# Side chains at a minibinder's interface with a 2'-5' RNA ligase

The target was a 2'-5' RNA ligase from Microbacterium.

Target sequence: MTDNRLREKYTVAALFHTIAEGVEFDRGHWPAHVTLVSNFVTDADLADLVAAVRGADALTGPLAVEFAGSALFGPDRDVPVQLVRPTRLALTHERLADRIESLSGFAADVPAYWRNGYRPHVTLFPGLAVSEGAQRVVQCVVIARLSGTAATVVAAFEVPD

Starting 63-residue minibinder: EDTITLDEFLKLVRSGHGPYYEYFYRRWLRRHGLSEDPSDEAVEAAASADYRIDLDDFFNWFQ

All structures here were computer models, and all binding effects were predicted from them rather than measured.

## Helix 2 and the end of helix 4

The first design made the substitution R27->E in binder helix 2, where the arginine formed a salt bridge with target D76. Against the parent, meaning the best design so far, the variant was predicted to bind more weakly. It could not be placed reliably on the target, so its contacts were unknown, but an acid facing target D76 and D78 would probably be repelled. The parent stayed.

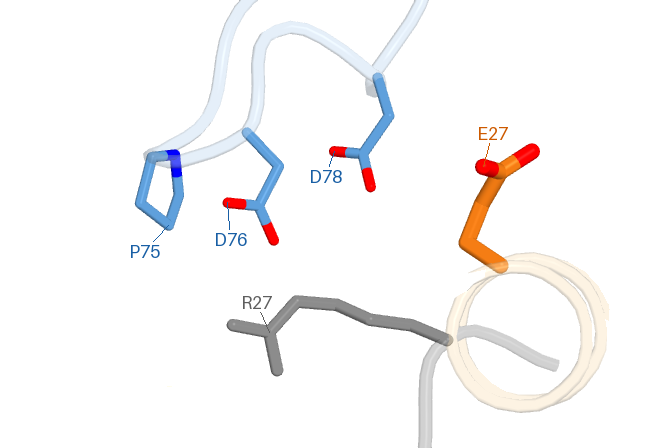
R27->E near target P75, D76 and D78, with the old side chain gray, the new one orange and target residues blue, as in all close-ups. The close-ups each come from a single predicted structure, whose polar contacts are dashed; only those that persist from model to model count as bonds in the text.

W61->D replaced a helix 4 tryptophan that lay against target G74 and P75. Recognition of the target was expected to improve, and this design became the parent. The aspartate touched only P75, while binder R27 gained contact with target P75 and D78 but lost its D76 salt bridge in this model. Removing the bulky ring may have let the binder settle differently against this stretch.

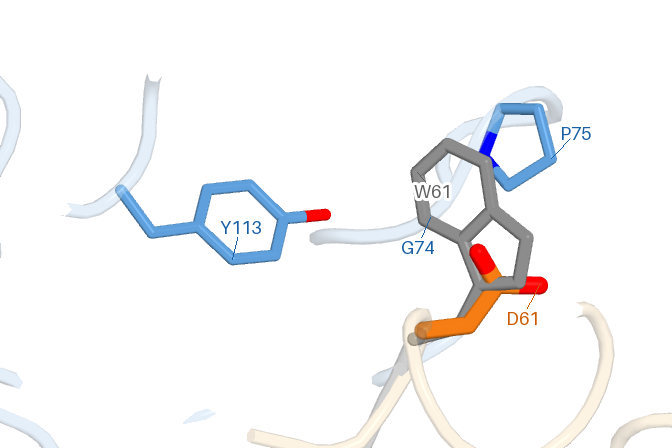
W61->D with target G74, P75 and Y113.

Y20->Q changed a helix 2 tyrosine that rested on target G28, W30 and T123 and made a backbone-to-backbone hydrogen bond with G28. Placed in the parent, it shifted predicted binding unfavorably and was dropped. Glutamine kept the interactions with G28 but lost W30 and T123, suggesting that a broad ring covered this surface better than a flexible polar chain.

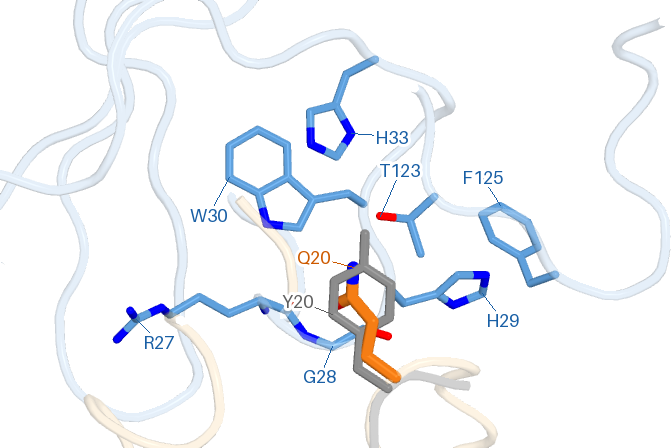
Y20->Q with target G28, W30, T123 and F125.

## The binder's N-terminus and the surface around target T149

In D2->E + F24->Y, the old N-terminal aspartate only grazed target G148, and the helix 2 phenylalanine had no lasting target contact. Predicted affinity rose, and both substitutions were carried forward. E2 hydrogen-bonded to the G148 backbone, while Y24 still had no partner. Glutamate's extra reach was a plausible cause, though the pair was never separated.

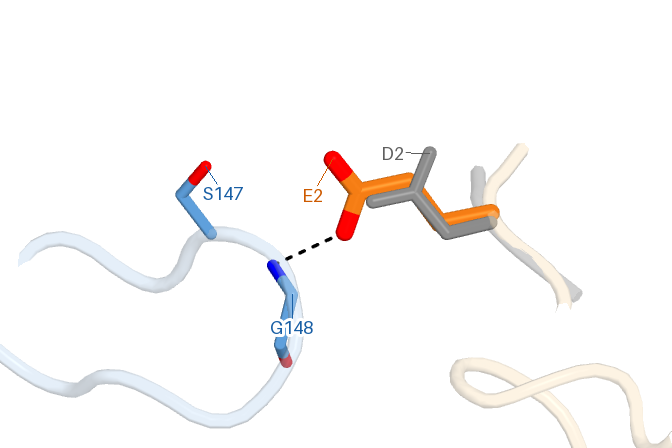
D2->E with target S147 and G148.

F59->Y + N60->H altered neighbors in helix 4. F59 sat against target R27 and T149, and N60 touched target V110 and hydrogen-bonded to N39 and, through the backbone, Y113. With both in place, the binder was modelled to hold the target more loosely, so the parent stayed. Y59 lost T149, and H60 touched D109 but lost the N39 bond. Either loss could have mattered.

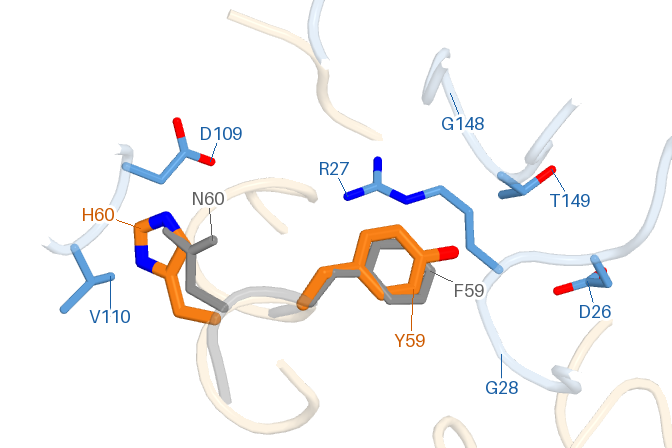
F59->Y + N60->H with target R27, D109, V110 and T149.

## The middle of helix 2 and positions outside the interface

L6->V + Y23->M paired a helix 1 leucine lacking steady target contact with a helix 2 tyrosine that leaned on target V79 and P80 and hydrogen-bonded to the L124 backbone. The variant was predicted to bind more tightly and became the parent. V6 made no steady contact, and M23 only brushed target D78, P80 and T123 through F125. Binder Q63, however, gained a backbone hydrogen bond to target T123. The slimmer methionine may have made room for the binder's tail, though it was never tested alone.

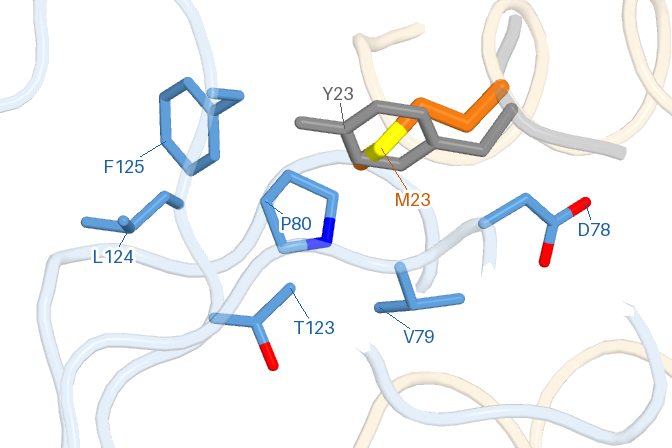
Y23->M with target V79, P80, T123, L124 and F125.

Y51->T + D54->S changed a loop residue and a strand 2 residue, neither in sustained contact with the target. Recognition was expected to improve, and both were kept. The new residues had no steady partners either, so the contacts did not explain the gain.

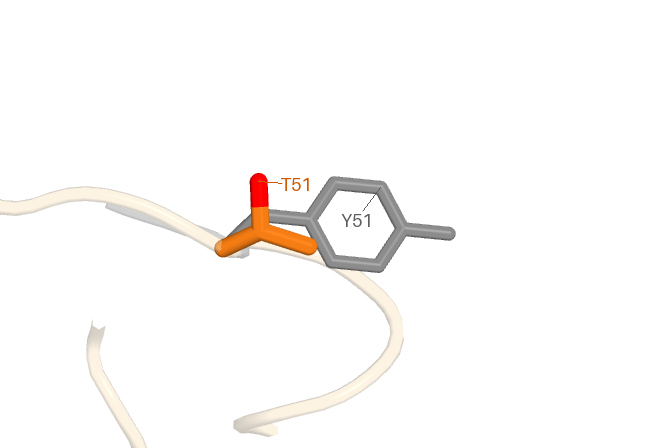
Y51->T, with no target residue close enough to be drawn.

## The target's acidic patch and the surface around G28 and G148

Next came R27->A + L55->V. Binder R27 now lay along target P75 and formed salt bridges with D76 and D78, while L55 in helix 4 rested on target G148. The pair shifted predicted binding very unfavorably and was discarded. A27 merely skimmed D78, V55 hardly reached G148, and binder N60 and Q63 lost backbone hydrogen bonds. Losing the charge pairing probably contributed, though both side chains had been shortened.

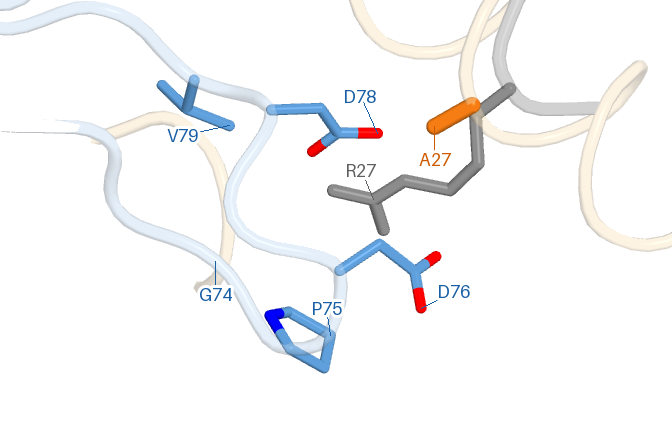
R27->A with target P75, D76 and D78.

E2->P + F59->Y replaced the glutamate bonded to the target's G148 backbone and the phenylalanine lying on target R27 and T149. Computed affinity fell, and the parent stayed. P2 made no steady contact, Y59 lost T149, and binder Y21 and L55 slipped off target T149 and G148, respectively. This whole edge seemed to have loosened.

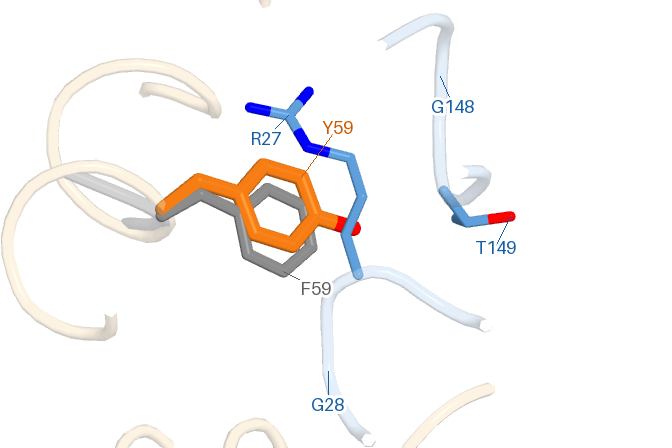
F59->Y with target R27, G28, G148 and T149.

Y20->F + D56->E was a conservative pair. Y20 covered target G28, W30, T123 and F125, while D56 in helix 4 formed a salt bridge with target K9 close to the like-charged D109. The resulting binder was modelled to attach more loosely and was set aside. Both new residues kept the old contacts; elsewhere, binder Y21 lost target T149 and M23 gained firmer contact with P80. These small shifts offered no clear explanation.

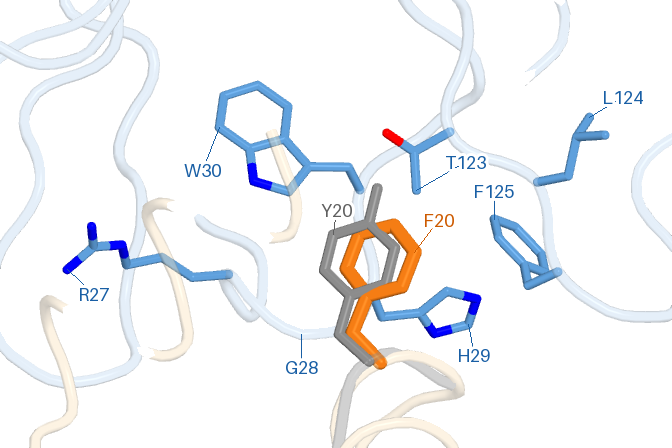
Y20->F with target G28, W30, T123 and F125.

## The C-terminal tail and the charges of helix 2

In M23->V + Q63->N, the methionine had only light contacts. The terminal glutamine lay against target S38 and Y113, with backbone hydrogen bonds to H121 and T123. The variant was predicted to bind more weakly than the parent, which stayed. V23 met D78, but N63 lost Y113 and T123, and the salt bridge to target D76 passed from binder R27 to R30. Asparagine may have been too short to span glutamine's site.

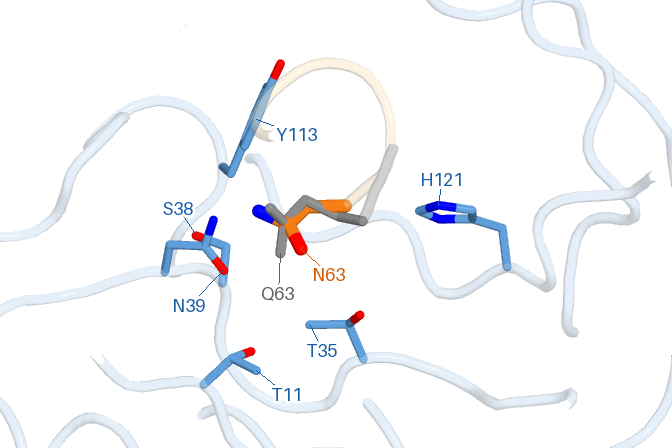
Q63->N with target S38, Y113 and H121.

R27->H + Q63->N combined that tail substitution with replacement of the binder arginine bridging target D76 and D78. Recognition was expected to deteriorate sharply, and neither was kept. H27 touched P75 and hydrogen-bonded to D76 but formed no salt bridge, and N63 traded the old tail contacts for hydrogen bonds to T35 and N39. Histidine, shorter and mostly uncharged, probably stood in poorly for arginine.

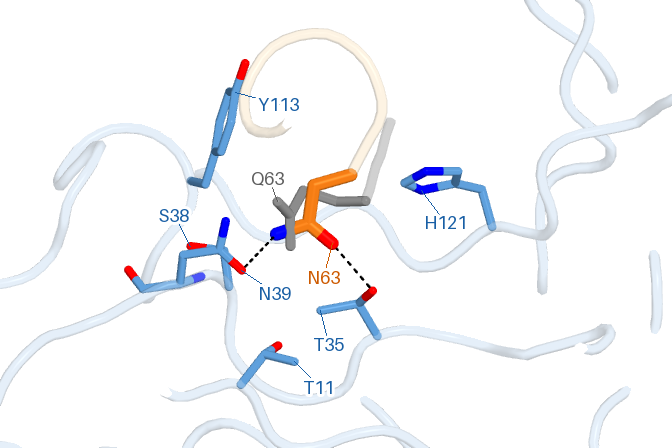
Q63->N with target T35, S38, N39, Y113 and H121.

R30->L + N60->L replaced a helix 2 arginine paired with target D78 and the asparagine that met target N39, D109, V110 and Y113. The pair shifted predicted binding strongly for the worse and was dropped. No trustworthy binding geometry emerged, so the reason was uncertain, but leucine can supply neither a salt bridge nor a side-chain hydrogen bond.

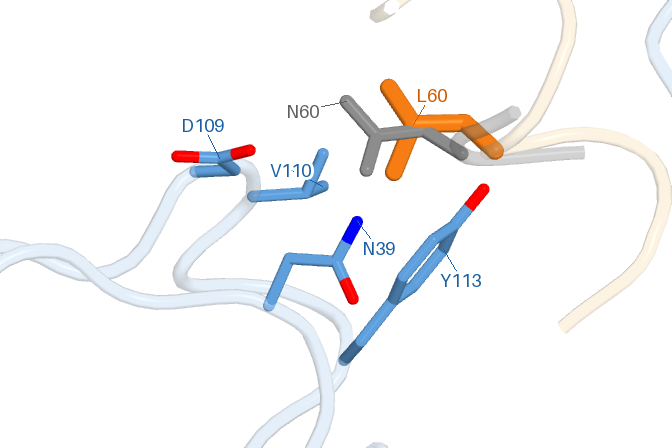
N60->L with target N39, D109, V110 and Y113.

## Aromatic positions and the two termini

Y21->E + F59->Y changed two rings that touched target T149. Y21, in helix 2, also lay on target D26 and G28 and hydrogen-bonded to D26. Computed affinity fell, leaving the parent in place. Y59 kept both of phenylalanine's contacts this time, whereas E21 only grazed G28. The likelier cause was trading a hydrogen-bonding ring for an acid near target D26.

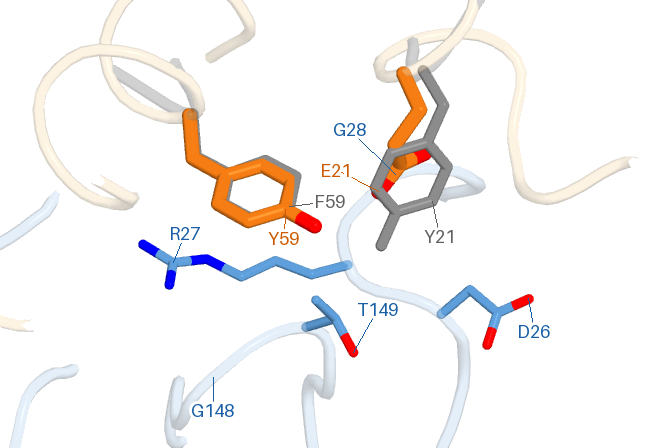
Y21->E + F59->Y with target D26, R27, G28 and T149.

E2->K + F62->P altered both ends, where E2 bonded to target G148 and F62 rested on target V79. The binder was then modelled to hold the target far more loosely, and the pair was rejected. K2 had no steady partner. P62 kept V79 and added a backbone hydrogen bond to G74, but binder R27 lost its salt bridge to target D76. Proline's rigidity may have displaced the tail, compounding the loss at position 2.

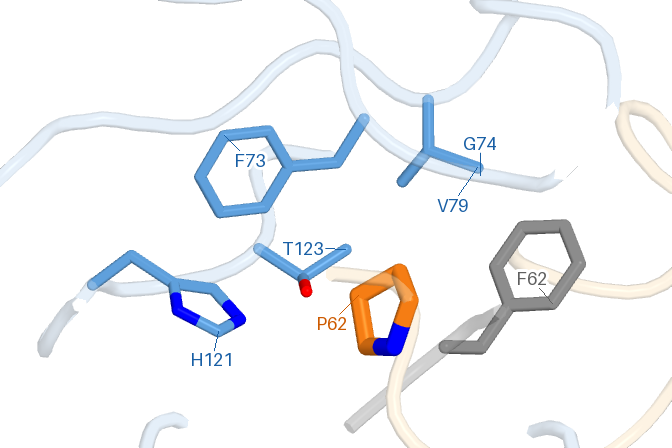
F62->P with target G74 and V79.

R27->M + Q63->K again replaced the binder arginine at the acidic patch and the glutamine against target S38 and Y113. The variant was predicted to bind more weakly, so the parent stayed. M27 touched D78 and V79 without salt bridges, and K63 moved to T11, T35 and N39, giving up the H121 and T123 bonds. Length without charge appeared insufficient at position 27, although the tail had also moved.

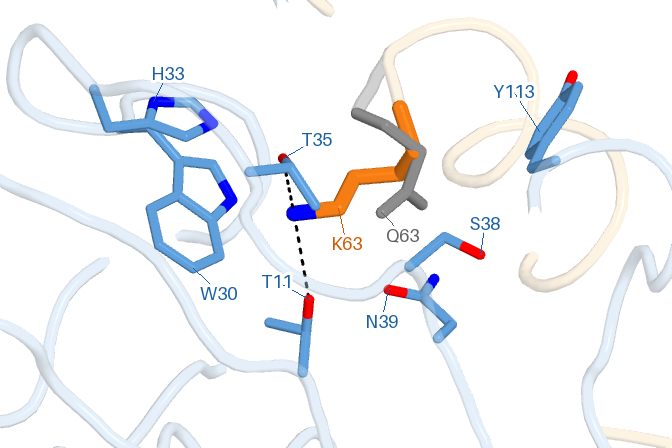
Q63->K with target T11, T35, S38, N39 and Y113.

M23->F + F59->V enlarged the lightly engaged methionine and shrank the ring on target R27 and T149. Recognition was expected to deteriorate greatly, and the design was discarded. F23 settled against V79, P80 and T123, but V59 lost both partners and only brushed N39, while binder N60 left target D109 and V110. The added contact in helix 2 apparently could not offset a loosened helix 4.

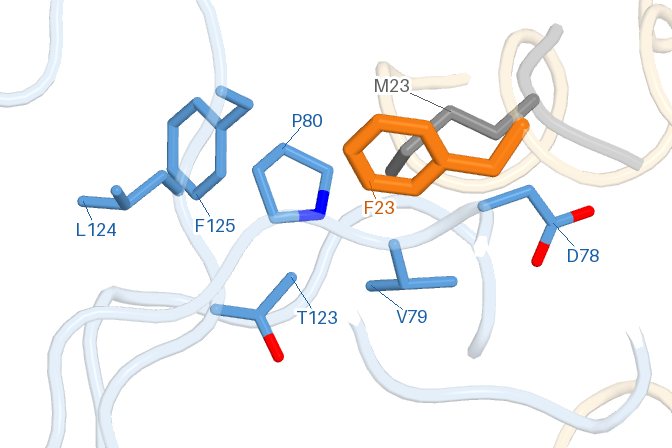
M23->F with target V79, P80 and T123.

F59->Y + F62->S replaced the phenylalanine on target R27 and T149 and the one on target V79. Together they shifted predicted binding very unfavorably and were not kept. Y59 lost T149, and S62 exchanged V79 for a backbone hydrogen bond to T123. The other designs with Y59 had declined less, suggesting that losing the nonpolar ring at position 62 added to the cost.

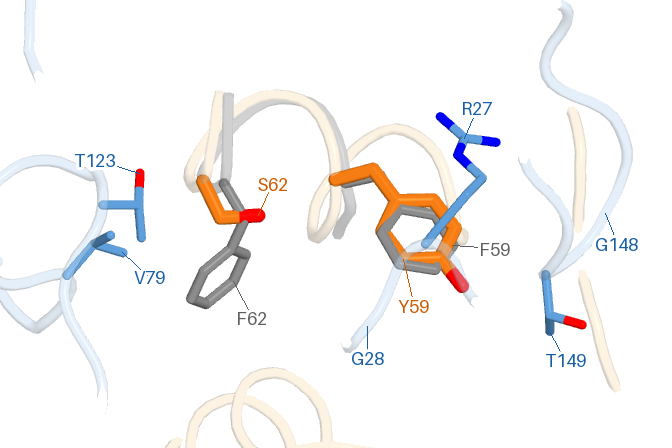
F59->Y + F62->S with target R27, V79, T123 and T149.

## The whole interface

The best design overall carried D2->E + L6->V + Y23->M + F24->Y + Y51->T + D54->S + W61->D. It was predicted to bind far better than the start, with a confidently modelled interface.

Final sequence: EETITVDEFLKLVRSGHGPYYEMYYRRWLRRHGLSEDPSDEAVEAAASADTRISLDDFFNDFQ

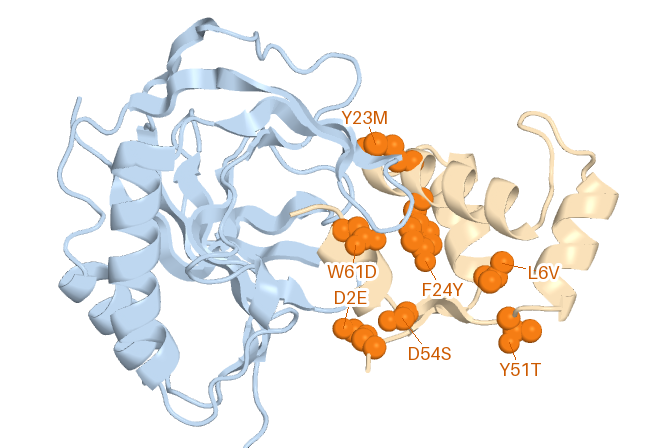
The final complex, with the target pale blue, the binder pale orange and the side chains that differ from the start as orange spheres.

The predictions favored positive charge from binder helix 2 at target D76 and D78, supplied by R27, R30 and R31. They favored aromatic rings at binder Y20 over target G28 and W30, Y21 at target D26, F59 between target R27 and T149, and F62 on target V79. Binder P19 on target H29 and F125 and L55 on target G148 added nonpolar contact.

The favored polar residues were binder E2 reaching the target's G148 backbone, D56 paired with target K9, N60 bonded to target N39, and Q63 against target S38 and Y113 with backbone bonds to H121 and T123. Less bulk was preferred at binder position 61, and perhaps at 23.

The predictions argued against an acid at binder position 27 and glutamine at 20. Less certainly, because these came only in pairs, they disfavored neutral residues at 27, leucines at 30 and 60, an acid at 21, tyrosine or valine at 59, and replacing E2, F62 or Q63.